# An antibody Fv against a Flavobacterium histidine kinase

The target was a histidine kinase from Flavobacterium, possibly just one domain of it. The site was a mostly helical surface mixing charged and hydrophobic side chains.

Target sequence: MTNLTIFYTDDDEDDLSFFEDAVESLPEKIQLKTYNGGDKLLVAIYNPPPTPHVVFLDLNMPGKNGFDVLTELRNSEKKDIPVIIFSTSNEPGIIEKCRLLGANLFITKPVLMKDIVKSIEHALRINWKEFVPDTKNFVYKS

Starting antibody: VH: QVQLQESGAEVMKPGASVKISCKATGYDILLHSMEWMKQRPGGGLEYIGEIDPFDGSTYYNEKFKGKATFTADTSSNTAYMQLSSLTSEDSAVYYCARGGFSLKYWGQGTTLTVSS VL: DIELTQSPATLSVTPGDSVSLSCRASQSIEGNLHWYQQKSHEPPRLLIKYAKTRESGIPSRFSGSGSGTDFTLSINSVETEDFGMYFCGQSSGYQMTFGGGTKLEIK

Co-folded model of the target and the binder:
């Protein structure tokens, strides 16, 4: 419990760097692994250690996108890993597709560092074993 | 439980067009992309491209641009690939597969013979 | 495009033999390599995903290894149902590509 592991995948190097800074500002001891493509994330998940406590997943990546990653995870022996969609999109159709594909939470990417920190703190407080996504609790805005 | 059923074998003349269907059961095609592959006799698999039925977006391998056109009909849970201006080089087995990084669910294949 | 080169093109073996099939990528694909089996008149069947992970329902005599550019599919004690074509496929980057295949045939 003292060593929480977060995986974060995003093709935007600036977003990866921002997220790293947000994690460093947290009081918890967190092992953060960042990946600049869904292919790299999946290799890491299939080759533990480490095993993520939670995955933050961007939707918009070239080639195989975040929907493809989510599909792969949910059709595998790793199907219970919590997945948070971390995306600039706020389109209701995209949000619903993520929920139906089995994402646990949808977070619209904040623009401010303080709000990214709040989003990560929110995710860390969730008891994923007891959390059941529904239309009321699926979307988080900081 | 997920199954992909392709349309039956086709024999076509050079210059014609053909439309191959891929009907999904066990899931809603809105949720997953559909991939298409070509396999010549005794040969390896070639990736043609994909369609995301959610928004209709497509990606085509450059080799098949202008040759293949993807569509989807979400109301019938069916994806389609049209091949135009057929030549003997188009004679092959064509597969649909549900999208992903590793391809678990494949159609049974559609054999196309282009006979001059 | 990332090219996958499979070798050998054909392996002729007797049931009970153990074999290794090679797939080499033209550039690093890390672990994004998948193995498929294809029997006559059938679609490909996913055997191994991400170089090493056996798909559900695949017998334990199949195993995969490798990373980067060099990958191996191993079949320990080949059974008569194992004869057919074997393809590697990669999912790194934008476009999927496949190897030319290895035919495993009875001697």
């Amino acid at each position: 419990m003292t060593n929480l592991t977060i995986f974060y995948t995003d093709d935007d190097e600036d977003d990866l760097s921002f997220f790293e800074d947000a994690v460093e500002s947290l009081p918890e001891k967190i092992q953060l692994k960042t990946y600049n493509g869904g292919d790299k994330l999946l290799v890491a998940i299939y080759n533990p250690p480490p095993t993520p406590h939670v995955v933050f997943l961007d939707l918009n990546m070239p080639g195989k996108n975040g929907f493809d990653v989510l599909t792969e995870l949910r059709n595998s022996e790793k199907k219970d890993i919590p997945v948070i969609i971390f995306s600039t999109s706020n389109e209701p159709g995209i949000i619903e597709k993520c929920r139906l594909l089995g994402a646990n939470l949808f977070i619209t990417k904040p623009v401010l560092m303080k709000d990214i920190v709040k989003s990560i703190e929110h995710a860390l407080r969730i008891n994923w074993k007891e959390f059941v996504p529904d239309t009321k609790n699926f979307v988080y805005k900081s | 439980q997920v199954q992909l059923q392709e349309s039956g074998a086709e024999v076509m003349k050079p210059g014609a067009s053909v439309k191959i269907s891929c009907k999904a059961t066990g899931y809603d095609i809105l949720l997953h992309s559909m991939e298409w592959m070509k396999q010549r006799p005794g040969g390896g698999l070639e990736y043609i491209g994909e369609i995301d039925p959610f928004d209709g977006s497509t990606y085509y391998n450059e080799k098949f641009k202008g040759k293949a056109t993807f569509t989807a009909d979400t109301s019938s849970n069916t994806a389609y690939m049209q091949l135009s201006s057929l030549t003997s080089e188009d004679s092959a087995v064509y597969y649909c597969a549900r999208g992903g990084f590793s391809l678990k669910y494949w159609g049974q294949g559609t054999t196309l013979t282009v006979s001059s | 495009d990332i090219e996958l080169t499979q070798s050998p093109a054909t392996l002729s073996v007797t049931p009970g033999d153990s074999v290794s099939l090679s797939c080499r990528a033209s550039q690093s694909i890390e672990g994004n390599l998948h193995w498929y089996q294809q029997k006559s008149h059938e679609p490909p069947r996913l055997l191994i995903k991400y170089a090493k992970t056996r798909e559900s329902g695949i017998p334990s005599r199949f195993s995969g290894s490798g990373s980067g550019t060099d990958f191996t599919l191993s079949i320990n004690s080949v059974e008569t149902e194992d004869f057919g074509m074997y393809f590697c496929g990669q999912s790194s980057g934008y476009q999927m590509t496949f190897g030319g295949g290895t035919k495993l045939e009875i001697k």

Nothing was measured in a lab: every structure and outcome here was computed. Heavy- and light-chain residues carry the prefixes H: and L:, target residues carry none, and numbering runs sequentially along each chain. Each step was built on the running best and compared with it.

## The heavy- and light-chain flanks

Step 1 put isoleucine in place of H:Leu31, glutamine in place of H:Asp52 and lysine in place of L:Asn32. Put simply, the binder was predicted to stick far less tightly. H:Leu31 had rested against Lys97 and Leu100, H:Asp52 had formed a salt bridge with Lys97, and L:Asn32 had met Asp39. The mutant could not be placed reliably, leaving the cause unclear.

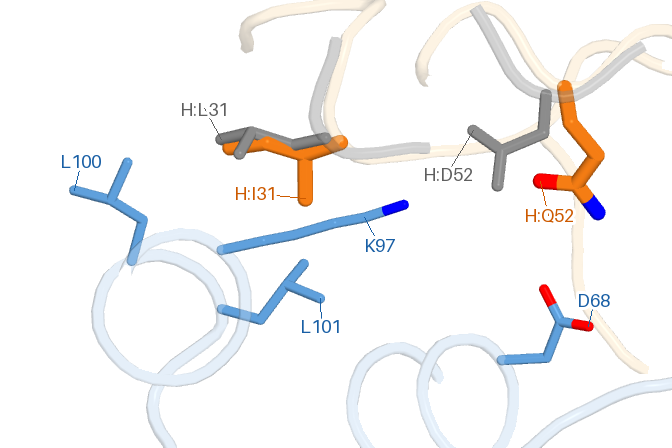
Isoleucine at H:31 and glutamine at H:52 near Asp68, Lys97, Leu100 and Leu101, with old side chains gray, new ones orange and target residues blue. Throughout, dashed lines are the polar contacts of just the one model drawn; the text goes by what most predictions agree on, which may be fewer bonds.

Step 2 put phenylalanine in place of both L:Asn32 and L:Met96, and leucine in place of L:Tyr94. In this binder, the trio reduced predicted binding. L:Phe32 reached beyond Asp39 to Leu42 and Val43, but L:Leu94 gave up the tyrosine's packing against Pro62 and Gly63, while position L:96 still only grazed Lys64. The H:Glu35–Lys64 salt bridge and H:Ser102–Glu72 hydrogen bond also vanished, perhaps outweighing the new contacts.

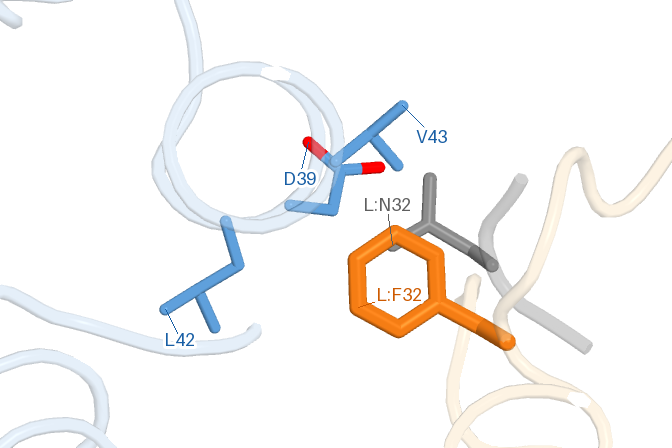
Phenylalanine in place of L:Asn32, with Asp39, Leu42 and Val43.

## Around Lys64 and Asp39

Step 3, asparagine in place of H:Phe101, likely disfavored complex formation, with a large predicted loss. The ring in CDR-H3 had nestled among Gly38, Asp39, Leu42, Lys64, Asp68 and Val69. With asparagine, no dependable binding mode emerged, presumably because a small polar group could not fill that pocket.

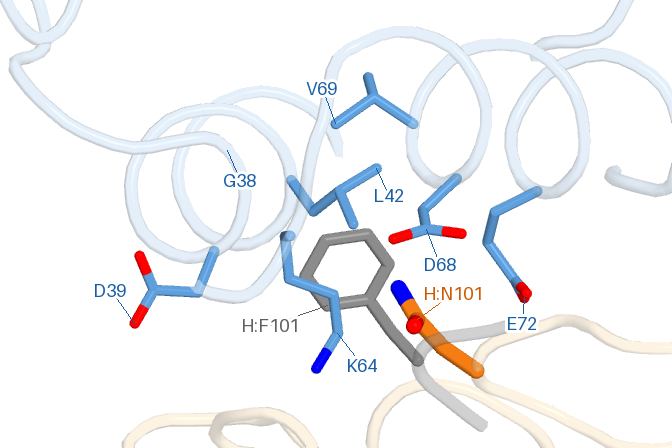
Asparagine in place of H:Phe101, with Gly38, Asp39, Leu42, Lys64, Asp68, Val69 and Glu72.

The computed outcome of step 4, aspartate in place of H:Glu35, was no real change in binding. The shorter acid kept the salt bridge to Lys64. H:Ser33 gained a hydrogen bond to Asp68, while H:Glu50 came close to that same negative charge, so the effects may have cancelled. Glutamate stayed.

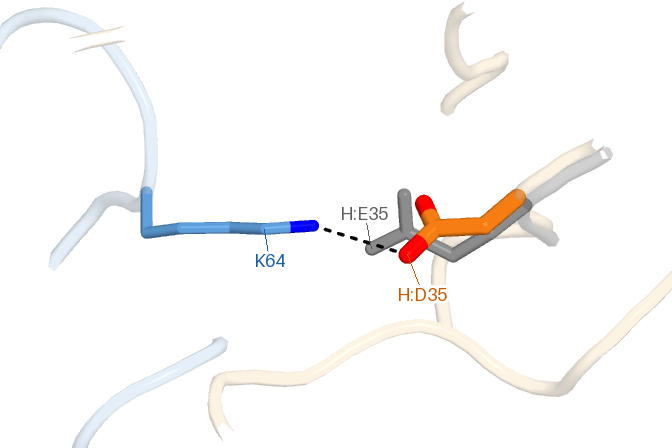
Aspartate in place of H:Glu35, with Lys64.

Step 5 tried threonine in place of L:Ser92. Put simply, the binder was expected to stick more tightly, and it became the running best. The contacts did not explain this: the serine's hydrogen bond to Asp39 gave way to a faint touch, and L:Asn32 also loosened from Asp39.

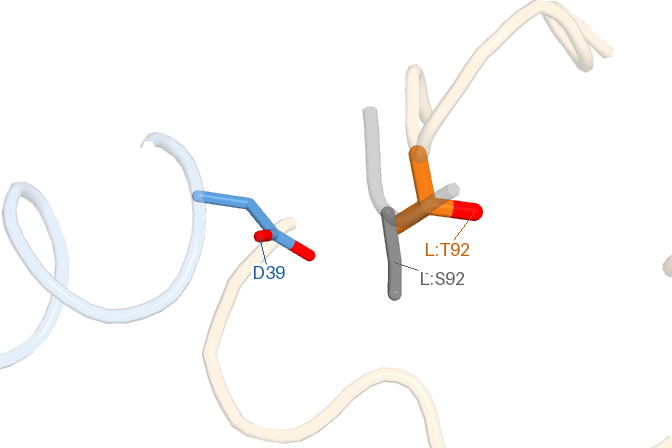
Threonine in place of L:Ser92, with Asp39.

Step 6 put asparagine in place of H:Phe54, aspartate in place of H:Phe101 and leucine in place of L:Gly93. Together they sharply reduced predicted binding. H:Phe54 had covered Gly93, Ile94 and Lys97 on the target, whereas L:Gly93 had only skimmed Gly63 and Lys64. No credible arrangement was found. Losing both rings and bringing an acid toward Asp39 and Asp68 were plausible causes.

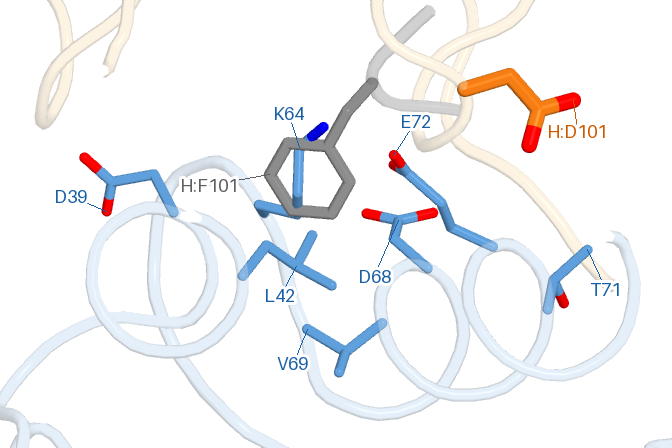
Aspartate in place of H:Phe101, with Asp39, Leu42, Lys64, Asp68, Val69, Thr71 and Glu72.

## The loops surrounding the pocket

Step 7, leucine in place of L:Ile29, likely left complex formation unaffected. Neither of these similar side chains kept a lasting contact with the target, and the mutation was set aside.

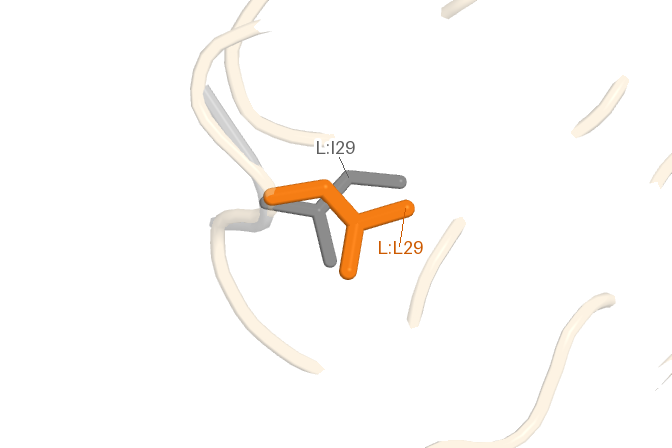
Leucine in place of L:Ile29, with no target residue close enough to draw.

The predicted outcome of step 8, aspartate in place of H:Ser33, was a loss of binding. Serine had just brushed Asp68, and aspartate placed a negative charge beside it. Repulsion probably outweighed the packing that H:Leu31 regained against Lys97.

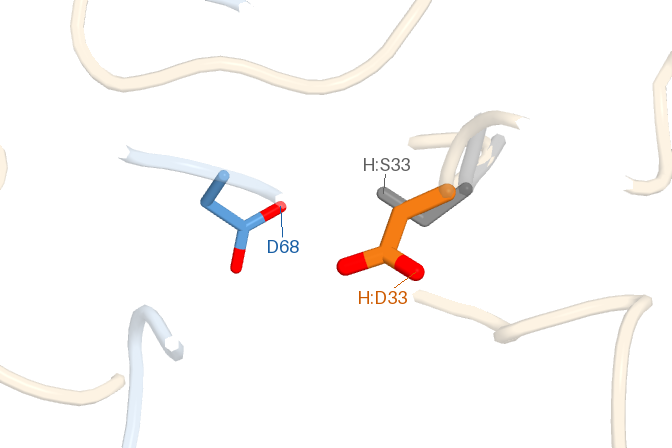
Aspartate in place of H:Ser33, with Asp68.

Step 9 put tyrosine in place of H:Asp55, threonine in place of H:Ser102 and lysine in place of L:Tyr94. The modelled binder stuck more tightly, and all three were carried forward. H:Tyr55 lay against Phe67, where aspartate had made no stable contact. H:Thr102 hydrogen-bonded to Glu72, which the serine by then hardly reached. L:Lys94 kept Gly63 but let go of Pro62. Elsewhere, a backbone hydrogen bond joined H:Leu30 to Lys97, and the H:Asp52 salt bridge disappeared. Aromatic packing and the restored bond to Glu72 may both have helped, but no mutation was tested alone.

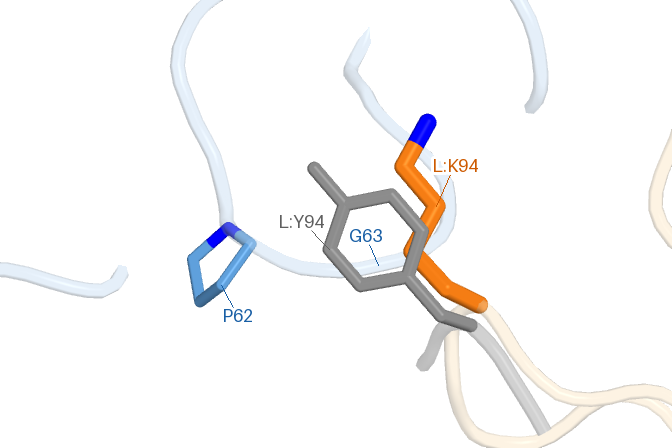
Lysine in place of L:Tyr94, with Pro62 and Gly63.

## The Asp39–Tyr46 helix and its neighbors

Step 10 tried alanine in place of L:Asn32. In this binder, it boosted predicted binding and was kept. Asparagine had grazed Asp39 and Val43, and alanine grazed only Val43, while L:Tyr50 shifted its packing from Glu72 to Val43. The smaller side chain may have let that ring settle against the helix.

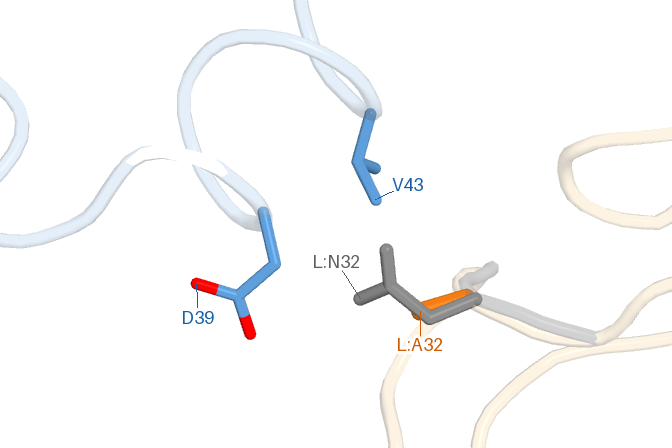
Alanine in place of L:Asn32, with Asp39 and Val43.

Step 11 put leucine in place of both H:His32 and L:Gly31, and tyrosine in place of H:Phe101. This likely disfavored complex formation, with a large computed drop. Yet H:Leu32 added Leu101 to the histidine's contact with Thr71, and L:Leu31 pressed on Val43, which glycine had scarcely touched. H:Tyr101 kept the pocket contacts and hydrogen-bonded to the Lys64 backbone. These richer contacts did not account for the loss.

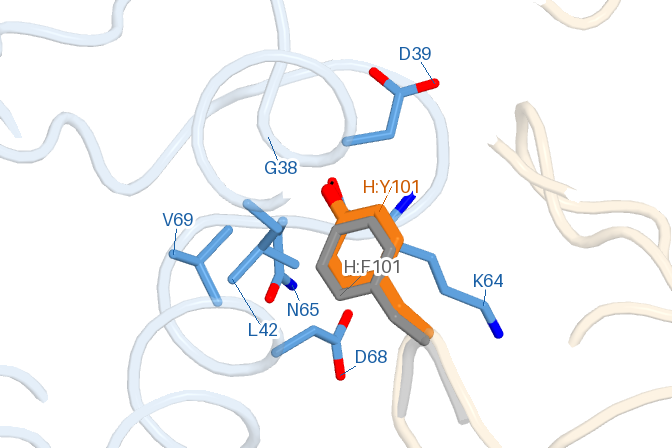
Tyrosine in place of H:Phe101, with Gly38, Asp39, Leu42, Lys64, Asn65, Asp68 and Val69.

Step 12 put leucine in place of L:Ile29, valine in place of L:Thr53 and alanine in place of L:Ser91. The outcome was a predicted gain in binding, and all three joined the running best. L:Val53 leaned on Tyr46 as threonine had, L:Ala91 added a light touch on Asp39 to the serine's on Lys64, and L:Leu29 stayed clear. Since the leucine alone had been neutral earlier, shedding two hydroxyls at the interface was the likelier explanation.

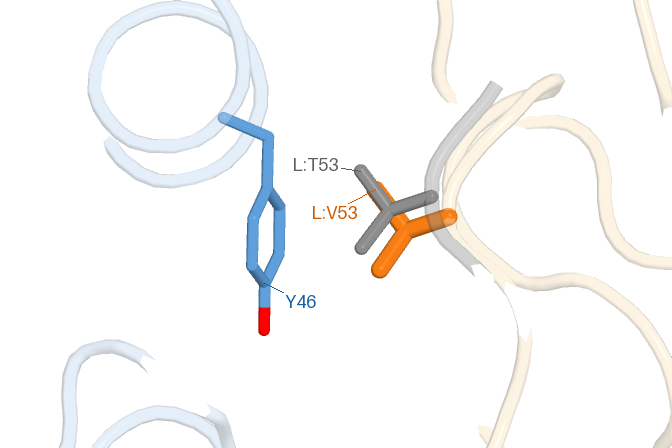
Valine in place of L:Thr53, with Tyr46.

Step 13 tried histidine in place of L:Tyr50. Put simply, the binder was expected to stick less tightly. Tyrosine had hydrogen-bonded to Asp39 and spanned Leu42, Val43, Tyr46 and Glu72. Histidine kept Leu42 and Tyr46 and hydrogen-bonded to Glu72, but seemed too short to reach Asp39 and Val43.

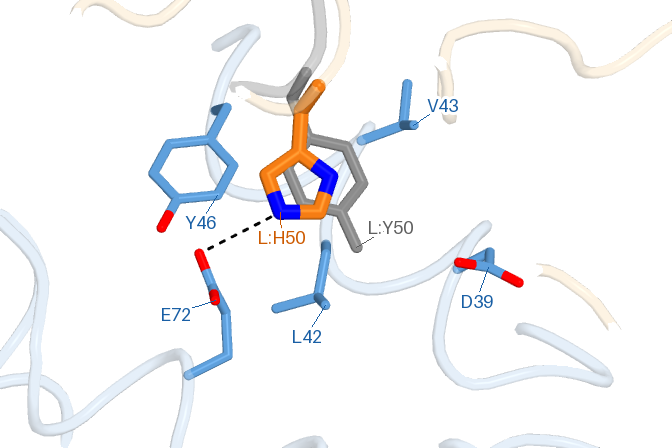
Histidine in place of L:Tyr50, with Asp39, Leu42, Val43, Tyr46 and Glu72.

## The Lys97 helix

Step 14 put glutamate in place of H:Leu31, histidine in place of H:Asp52 and arginine in place of L:Lys94. In this binder, they greatly reduced predicted binding. H:Glu31 traded packing on Leu100 for packing and a backbone hydrogen bond with Lys97. H:His52 lost the aspartate's faint contact with Lys97, and L:Arg94, like the lysine, stayed marginal near Gly63. H:Phe54 slipped off Gly93 and Lys97, and H:Tyr55 left Phe67, suggesting that the aromatic patch had been dislodged.

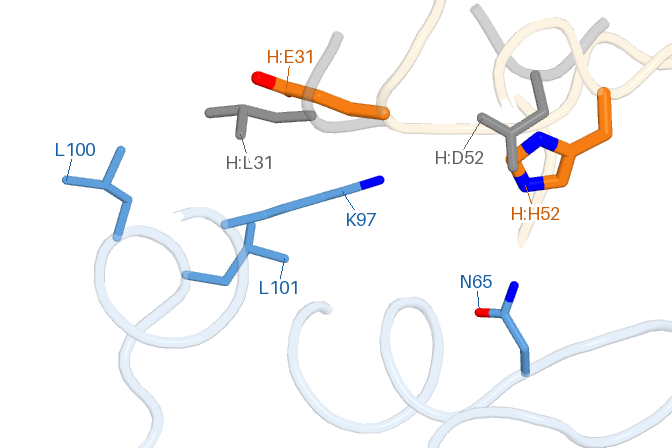
Glutamate at H:31 and histidine at H:52, with Asn65, Lys97, Leu100 and Leu101.

Step 15, tryptophan in place of H:Phe54, likely disfavored complex formation in the model. The larger ring kept Gly93 and Lys97 but lost Ile94. The H:Leu30–Lys97 hydrogen bond and H:Tyr55–Phe67 packing went too, as though the extra bulk had displaced its neighbors.

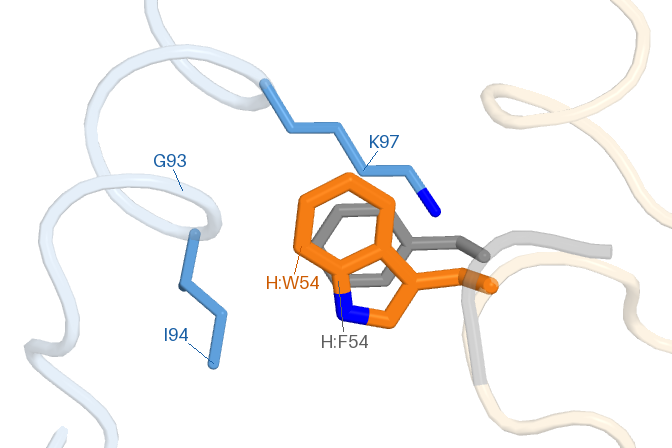
Tryptophan in place of H:Phe54, with Gly93, Ile94 and Lys97.

## What this target wants from a binder

The best design came from step 12. It had a confidently modelled interface and was predicted to bind far better than the start, carrying H:Tyr55, H:Thr102, L:Leu29, L:Ala32, L:Val53, L:Ala91, L:Thr92 and L:Lys94.

Final antibody: VH: QVQLQESGAEVMKPGASVKISCKATGYDILLHSMEWMKQRPGGGLEYIGEIDPFYGSTYYNEKFKGKATFTADTSSNTAYMQLSSLTSEDSAVYYCARGGFTLKYWGQGTTLTVSS VL: DIELTQSPATLSVTPGDSVSLSCRASQSLEGALHWYQQKSHEPPRLLIKYAKVRESGIPSRFSGSGSGTDFTLSINSVETEDFGMYFCGQATGKQMTFGGGTKLEIK

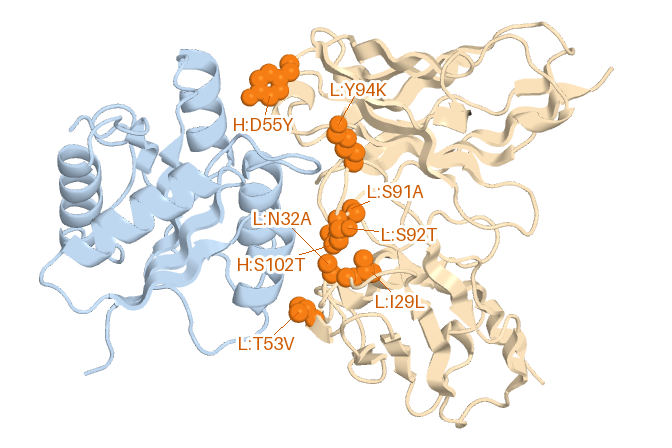
The whole final complex, with the target pale blue, the binder pale orange and side chains that differ from the start as orange spheres.

The predictions favored well-fitted aromatic rings: phenylalanine at H:101 in the pocket by Leu42 and Val69, phenylalanine at H:54 against Ile94 and Lys97, and tyrosine at L:50 stretching from Asp39 to Tyr46. Tyrosine at H:55 against Phe67 and valine at L:53 against Tyr46 belonged to favored combinations.

Around these, the best model paired Lys64 with acids at H:35 and H:50, and Glu72 with L:Lys49 and the hydroxyl of H:Thr102. Near Asp39, the predictions preferred alanine at L:32 and threonine at L:92.

They argued against an acid at H:33 beside Asp68, a small polar residue at H:101, tryptophan at H:54 and histidine at L:50. Extra contacts alone were no guarantee of stronger predicted binding.